An arginine projects from a helix of the target, a ribosomal protein S18 acetylase RimI-like enzyme from Herbiconiux, at a site that also takes in a tryptophan and neighbouring strands. The binder was a 124-residue nanobody. All structures and outcomes here come from prediction, and none from measurement.

Target sequence: MPEIALRPFDPARAGDRAAVLEICVRTGDAGRDASGLHPDLRVLTDRWATPYLDLEPALAVLATVGDEVVGYVLGTADTVRFAERFAAHPSSLTPLERRKHAGRLLIVEAADLPAHLHIDLLPAAQGRGAGRALIEAFVAALPAGTAGVHLGVDAANTGAQAFYPRVGFRELRRDADGVLFGRMLG

Starting nanobody: QVQLQESGGGLVQPGSSLRLSCAASGFDFSLYNMHWVRQAPGKGPEWVSSIGAGGNFTNYATSVKGRFSISRDNPSKTLYLQMNSLRPEDSAVYYCARYKSSFPVKGSEDLGYRGQGTQVTVSS

This is the structural model for those sequences.
């Protein structure tokens, strides 16, 4: 039975980037994606994956089964600074779209919980401890003294909502579309 | 029920000023980034300005930067847009808006709520 292993994202390995973007798309929609559909799919990955791989590659960690990437964690240690860099970072997004998304990242909790992360796992990798391992690898990669980390979860994703409290996150607030979790570090 | 109600529009001459207001209810206003969007006849919606939930940032479309100023008063749950040096191309229905969620959730990029709008007409 192949075990799930963790390794750093390698920005020089084109296969690593492609795998992260594929998983981002496959986990970003409740239904099937049209992998390879030009602009609509890139508006997803250019918000939720690519900028983290480009600007914060040292925080990206992959989960693998053999040579196959089955999940990842990515994020930033400093949401405020990341938002500024995101807005300036060329992508398929227009400058206006980048500024709008950068503003969305600047939630009030970022002052006390400066880091944020995204984790995505293919279904076959779920329920095997990979999510906990990815979070701990991300936290270990953060600069010493990073005060905390936050993330948002879709309101319909009840599995993720049940998962994060078990790995030391607490619910900070909830609205109709999502739940915001945070974890103090330190 | 999320409710947003714009007011303060009108018919003015070029170079005039107007101040738009947006009264919010049915949600915790202090947690949401707020936006102004406008729509001229025959055109699609155009983003105008945004302000962070705590007033911690403001952003403007290039076409209005330096002339418009967004602000908010969280205790009164009111969003404002001060529009100075108005031009005929600023004529539009102005809407205040917010996203469905007060924090980023993967795959959610649409402004989910806006009001009925207030008409601004700038003509000589």
């Amino acid at each position: 039975m192949p075990e799930i292993a963790l390794r750093p994202f390698d920005p020089a390995r084109a296969g690593d980037r492609a795998a992260v973007l594929e998983i981002c798309v496959r986990t970003g929609d409740a239904g099937r994606d049209a992998s390879g559909l030009h602009p609509d799919l890139r508006v997803l990955t250019d918000r939720w994956a690519t900028p983290y791989l480009d600007l914060e590659p040292a925080l990206a960690v992959l989960a693998t089964v053999g040579d196959e990437v089955v999940g990842y964690v990515l994020g930033t240690a400093d949401t405020v600074r990341f938002a500024e860099r995101f807005a300036a970072h060329p992508s398929s997004l227009t400058p206006l779209e980048r500024r709008k998304h950068a503003g969305r990242l600047l939630i009030v909790e970022a002052a006390d919980l400066p880091a944020h992360l995204h984790i995505d796992l293919l279904p076959a990798a779920q329920g095997r401890g990979a999510g906990r391992a990815l979070i701990e690898a991300f936290v270990a990669a953060l600069p010493a003294g990073t005060a905390g980390v936050h993330l948002g979860v879709d309101a319909a994703n009840t599995g993720a909502q049940a998962f994060y409290p078990r790995v030391g996150f607490r619910e900070l607030r909830r609205d109709a579309d999502g739940v915001l979790f945070g974890r103090m570090l330190g | 029920q999320v409710q947003l109600q714009e007011s303060g529009g009108g018919l003015v001459q070029p170079g005039s000023s107007l101040r738009l207001s947006c009264a919010a209810s049915g949600f915790d206003f202090s947690l949401y980034n707020m936006h102004w969007v406008r729509q001229a006849p025959g055109k699609g919606p155009e983003w105008v300005s945004s302000i962070g939930a705590g007033g911690n940032f403001t952003n403007y479309a290039t076409s209005v930067k330096g002339r418009f100023s967004i602000s908010r008063d969280n205790p009164s749950k009111t969003l404002y847009l001060q529009m100075n040096s108005l031009r005929p191309e600023d004529s539009a229905v102005y809407y205040c808006a917010r996203y469905k969620s007060s924090f980023p959730v993967k795959g959610s990029e649409d402004l989910g709520y806006r009001g009925q709008g207030t008409q601004v007409t700038v003509s000589s």

Numbering runs sequentially along each chain, not by an antibody scheme. The starting nanobody was the first lead.

## Mutant 1: Y99Q, S102D, K106H

For this CDR3 triple mutant, predicted affinity fell far below that of the current lead. Y99 had rested against target R104, and S102 had hydrogen-bonded to target R173 and D175. K106 had formed a salt bridge with target D120 and hydrogen bonds to target C24 and T27, which a shorter, mostly neutral histidine would probably struggle to keep. No reliable pose emerged, and no single substitution could be blamed.

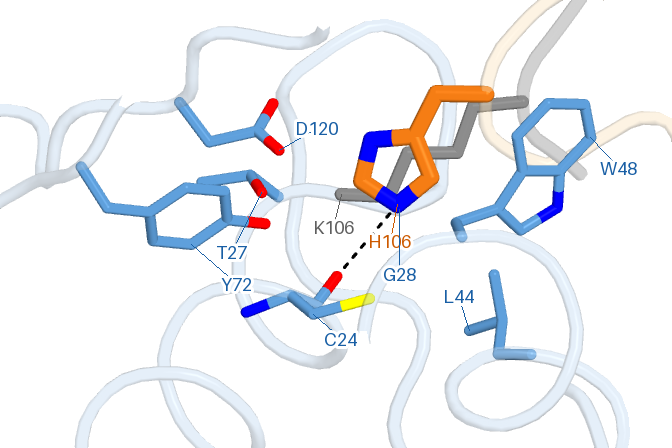
K106H among target C24, T27, W48 and D120, with the old side chain gray, the new one orange and target residues blue. Only one of the repeated predictions is pictured each time, with dashes for its possible hydrogen bonds; the text follows the consensus of the predictions, so the two can differ.

## Mutant 2: N33D

N33D, in the binder's CDR1, weakened predicted binding. N33 had hydrogen-bonded to the backbone of target G103. Aspartate lacks the amide's donor group, a possible cost in this background, but the mutant's placement was too uncertain to check.

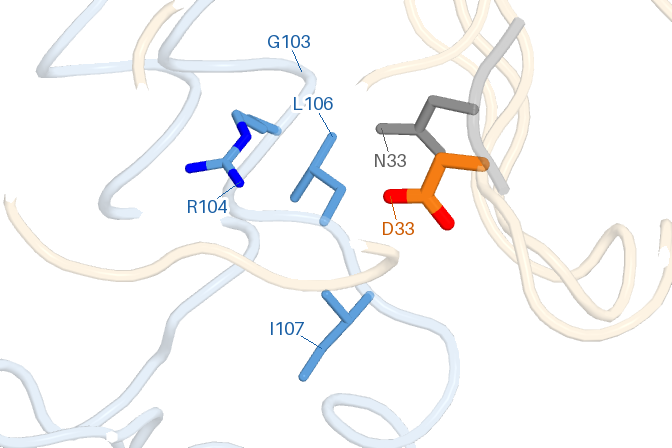
N33D beside target G103, R104, L106 and I107.

## Mutant 3: F57D

Taken on its own, F57D appeared to disfavor binding in the model. The CDR2 phenylalanine had lain against target G103 and L106, which the aspartate hardly reached. A small charged group probably suited this nonpolar patch poorly. Binder Y32 and N59 gained contacts, while binder E109 lost its salt bridge to target R47.

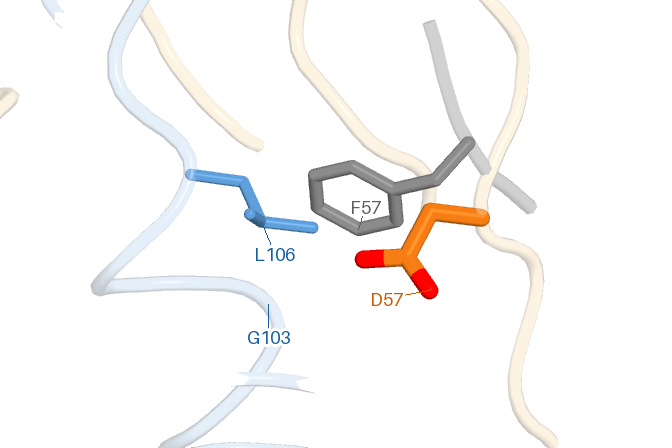
F57D next to target G103 and L106.

## Mutant 4: F57W, S101R, V105I

The predicted consequence of F57W, S101R and V105I was weakened binding. F57 had covered target G103 and L106; in CDR3, S101 had hydrogen-bonded to target D175 and V105 had touched target D154. Each replacement was larger, so crowding was plausible, but there was no dependable pose to show it.

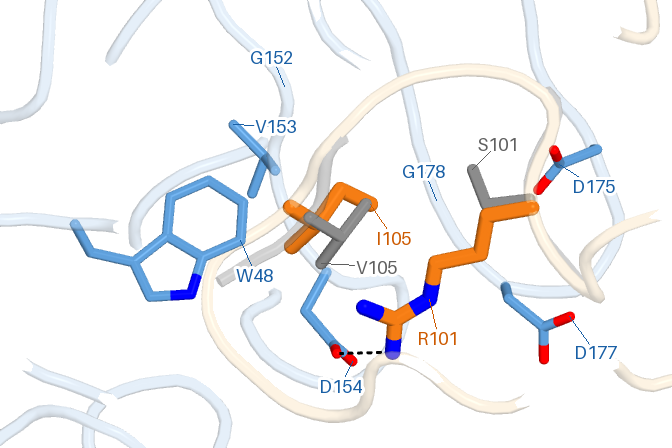
V105I and S101R with target W48, D154, D175 and D177.

## Mutant 5: F57L, S108Y, E109Y

For this mutant, computed affinity dropped steeply relative to the current lead. In CDR3, the S108 backbone had hydrogen-bonded to target R104, and E109 had paired with target R47 and R104. The tyrosines added bulk and removed that charge, while leucine replaced the ring at binder position 57. Any of these could have mattered, and the complex could not be modelled with confidence.

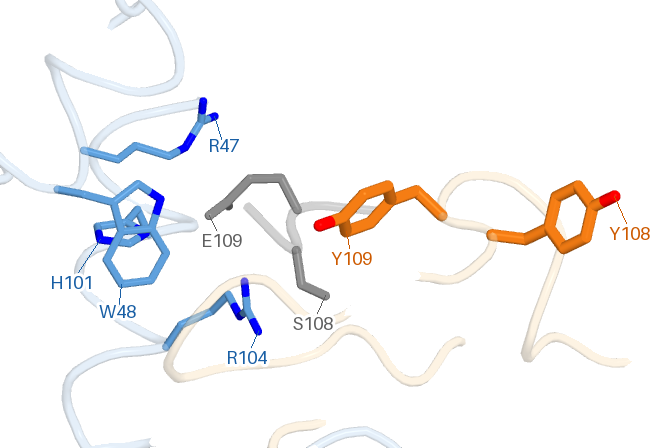
S108Y and E109Y laid onto the earlier design's pose, near target R47, W48, H101 and R104.

## Mutant 6: A53L, F103H, P104Y

A53L in CDR2, with F103H and P104Y in CDR3, greatly weakened predicted binding. A53 had only grazed target V108. F103 had spread over target I107 and strand residues including G152, V179 and L180, and P104 had nestled against target W48, R104 and L105. A polar histidine and a bulky tyrosine may have disrupted this fit, though no trustworthy pose was obtained.

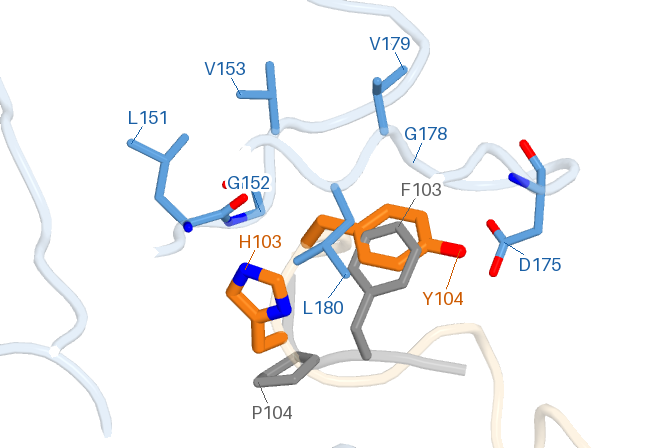
F103H and P104Y laid onto the earlier design's pose, with target G152, D175, V179 and L180.

## Mutant 7: L31P

By itself, L31P appeared unfavorable for predicted binding. The CDR1 leucine had leaned on target R173, and proline all but lost that contact, probably for lack of reach. Binder Y32 and S108 gained hydrogen bonds, but the salt bridge from binder E109 to target R47 disappeared.

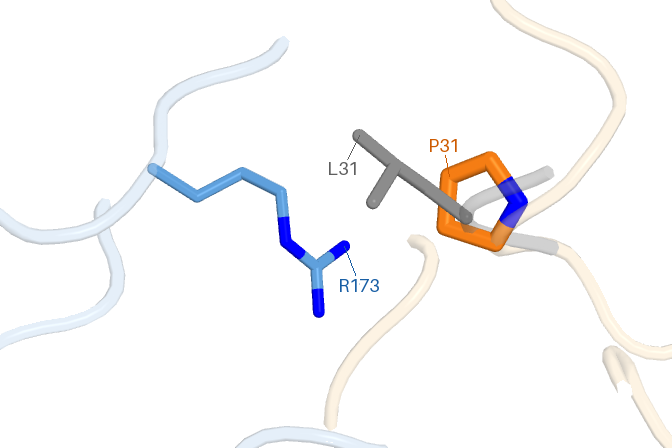
L31P beside target R173.

## Mutant 8: F57I, V105F, E109D

The computed consequence of F57I, V105F and E109D was weaker binding. The original residues had contacted target G103 and L106 (F57), D154 (V105), and R47 and R104 (binder E109). With no credible pose for the mutant, contacts could not explain the decline. The starting nanobody remained the current lead.

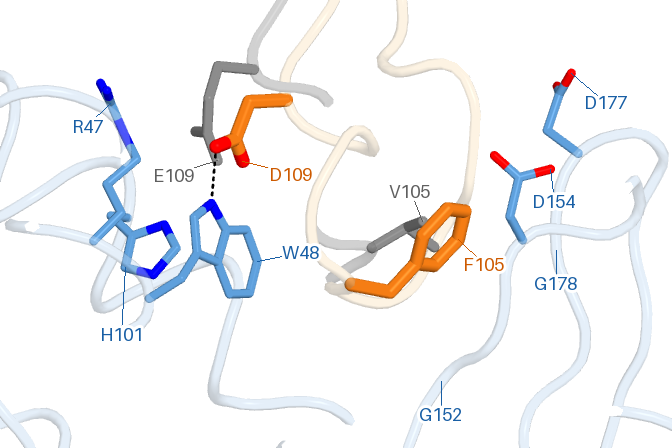
V105F and E109D with target R47, W48, D154 and D177.

## Mutant 9: A53V, V105F, E109D

For this mutant, predicted affinity rose sharply, and it became the current lead. V53 settled against target V108, which alanine had only brushed. F105 extended beyond target D154 to G152, V153, D177 and G178. The shorter D109 kept the salt bridge to target R104 but gave up R47.

Better filling of the interface probably contributed. Mutant 8 had shared V105F and E109D, so the difference lay in adding V53, keeping F57, or both.

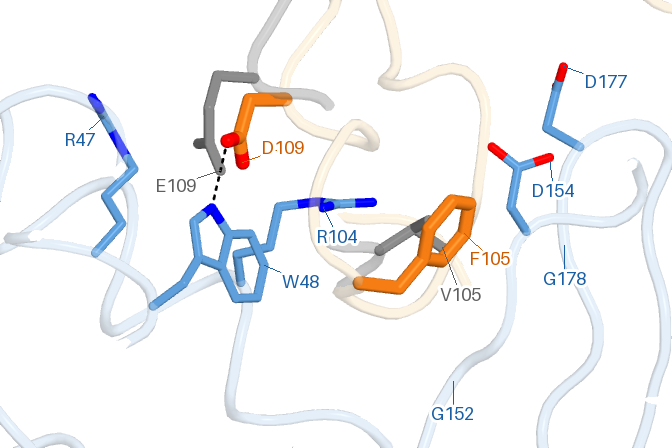
V105F and E109D with target R47, R104, G152, D154 and G178.

## Mutant 10: Y99M

Y99M, in the binder's CDR3, weakened modelled binding. Methionine still touched target R104, as tyrosine had, but the backbones of binder S101 and F103 lost their hydrogen bonds to that arginine. This suggested an indirect cost through the shape of the loop.

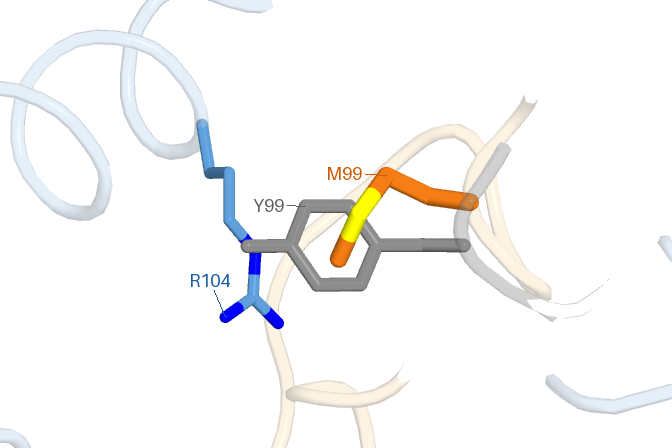
Y99M next to target R104.

## Mutant 11: F103V

Taken alone, F103V appeared to favor binding in the prediction and was carried forward. Valine kept contact with target G152, G178, V179 and L180 while releasing I107, R173 and D175. Its neighbours gained: binder S101 met target D177, S102 added a hydrogen bond to target D175, and P104 reached target I107. The smaller hydrophobic side chain may have let the loop seat better.

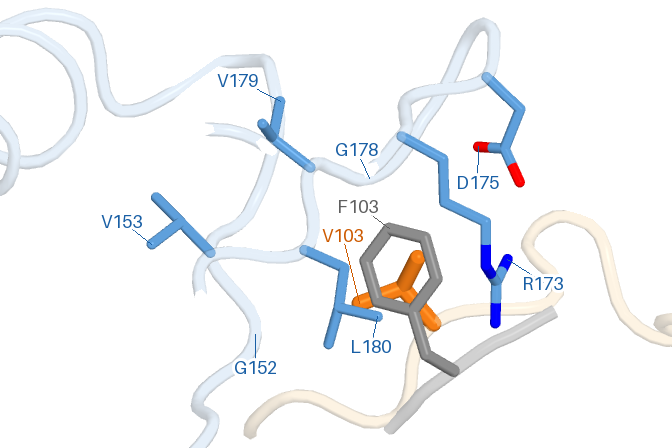
F103V against target G152, G178, V179 and L180.

## Mutant 12: N33D, Y99P, K106P

The predicted consequence of N33D, Y99P and K106P was strengthened binding, making this the current lead. D33 traded the hydrogen bond to target G103 for a salt bridge with R104, and P99 stayed in touch with that arginine. P106 lay against target L44 and W48, giving up lysine's hydrogen bonds and its salt bridge to target D120.

The prolines may have stiffened CDR3 in a suitable shape. N33D alone had hurt the starting nanobody, so its effect might depend on its surroundings, or the prolines might have outweighed it.

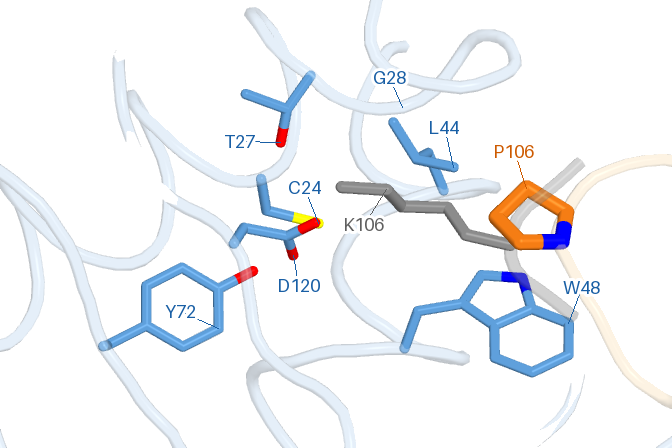
K106P among target C24, T27, L44, W48 and D120.

## Mutant 13: V103F

For the V103F reversion, predicted affinity fell relative to the current lead. Phenylalanine regained target I107 and D175 and a backbone hydrogen bond to target R104, but binder Y32, N59 and S101 lost contacts. As in mutant 11, valine was preferred, perhaps because the ring displaced other parts of the binder.

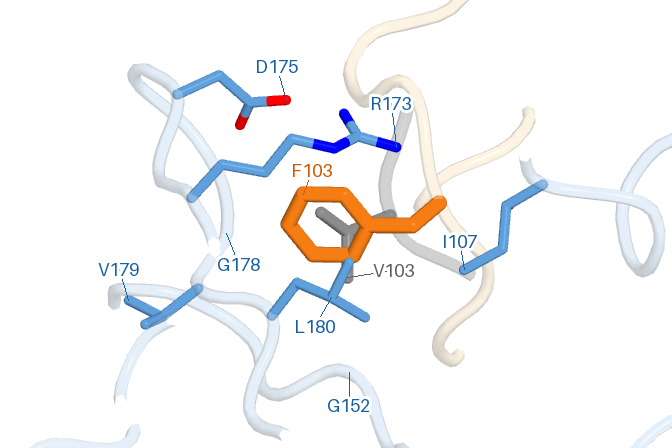
V103F with target I107, G152, D175 and L180.

## Mutant 14: L31R, S101T, S108D

L31R in CDR1, with S101T and S108D in CDR3, weakened computed binding. R31 formed a salt bridge with the target's E109, but left target V108 and sat near the like charge of target R173. T101 kept serine's contacts. D108 added a salt bridge to target R104, while binder D33, P99 and D109 lost their close packing with it. Repulsion or disturbed packing may have outweighed the new ion pairs.

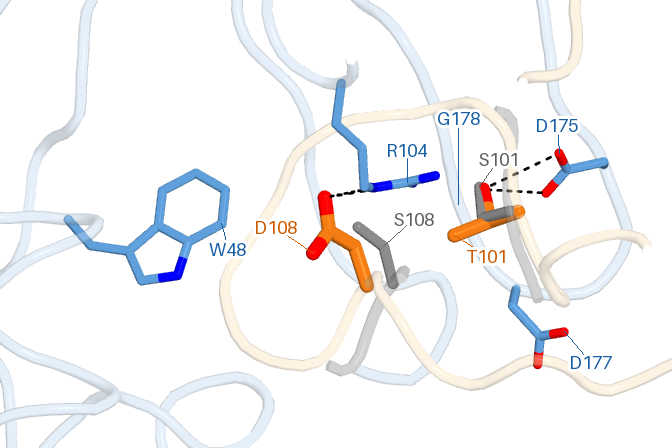
S101T and S108D with target W48, R104, D175 and D177.

## Mutant 15: Y32R

On its own, Y32R appeared to disfavor binding strongly in the model. The CDR1 tyrosine had hydrogen-bonded to target D175, and arginine made a salt bridge there instead. However, binder L31 came away from target V108 and R173, and binder D33 lost its packing against target R104. The ion pair seemed to cost CDR1 its wider fit.

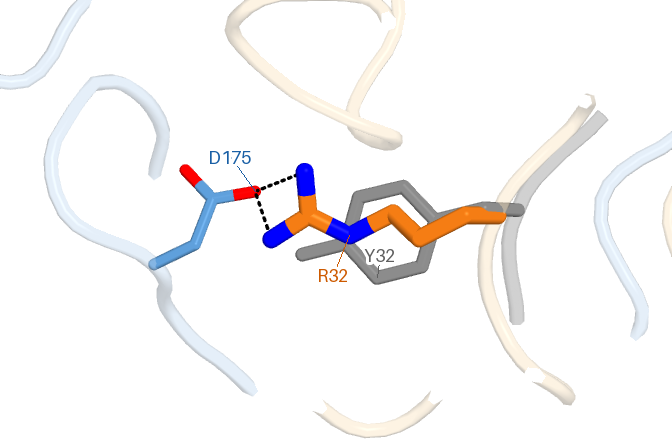
Y32R beside target D175.

## What the predictions favored

The best design was mutant 12, with predicted binding far stronger than the start. It carried N33D, A53V, Y99P, F103V, V105F, K106P and E109D.

Final nanobody: QVQLQESGGGLVQPGSSLRLSCAASGFDFSLYDMHWVRQAPGKGPEWVSSIGVGGNFTNYATSVKGRFSISRDNPSKTLYLQMNSLRPEDSAVYYCARPKSSVPFPGSDDLGYRGQGTQVTVSS

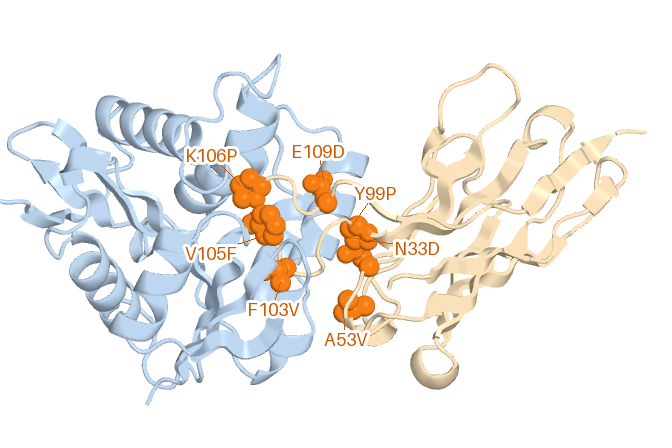
The final complex, with the target pale blue, the binder pale orange and side chains that differ from the start as orange spheres.

The predictions favored a hydrophobic stretch in CDR3: compact V103 and aromatic F105 on the target's strands, with P104 and P106 against target W48. Only the preference for valine over phenylalanine at 103 was tested in isolation. Target R104 was the hub, held by a salt bridge from binder D33, hydrogen bonds from binder S101 and S108, and contact with binder P99 and D109.

Around this core, the best model placed nonpolar L31 and V53 against target V108, and F57 over target A102, G103 and L106. Binder W47 and N59 met target L96 and K100, while neutral, polar Y32, S101 and S102 hydrogen-bonded to target D175.

The predictions argued against proline at binder position 31, arginine at 32, aspartate at 57 and methionine at 99, and no mutant that replaced F57 improved. They also disfavored new salt bridges that came at the expense of packing around target R104 and V108.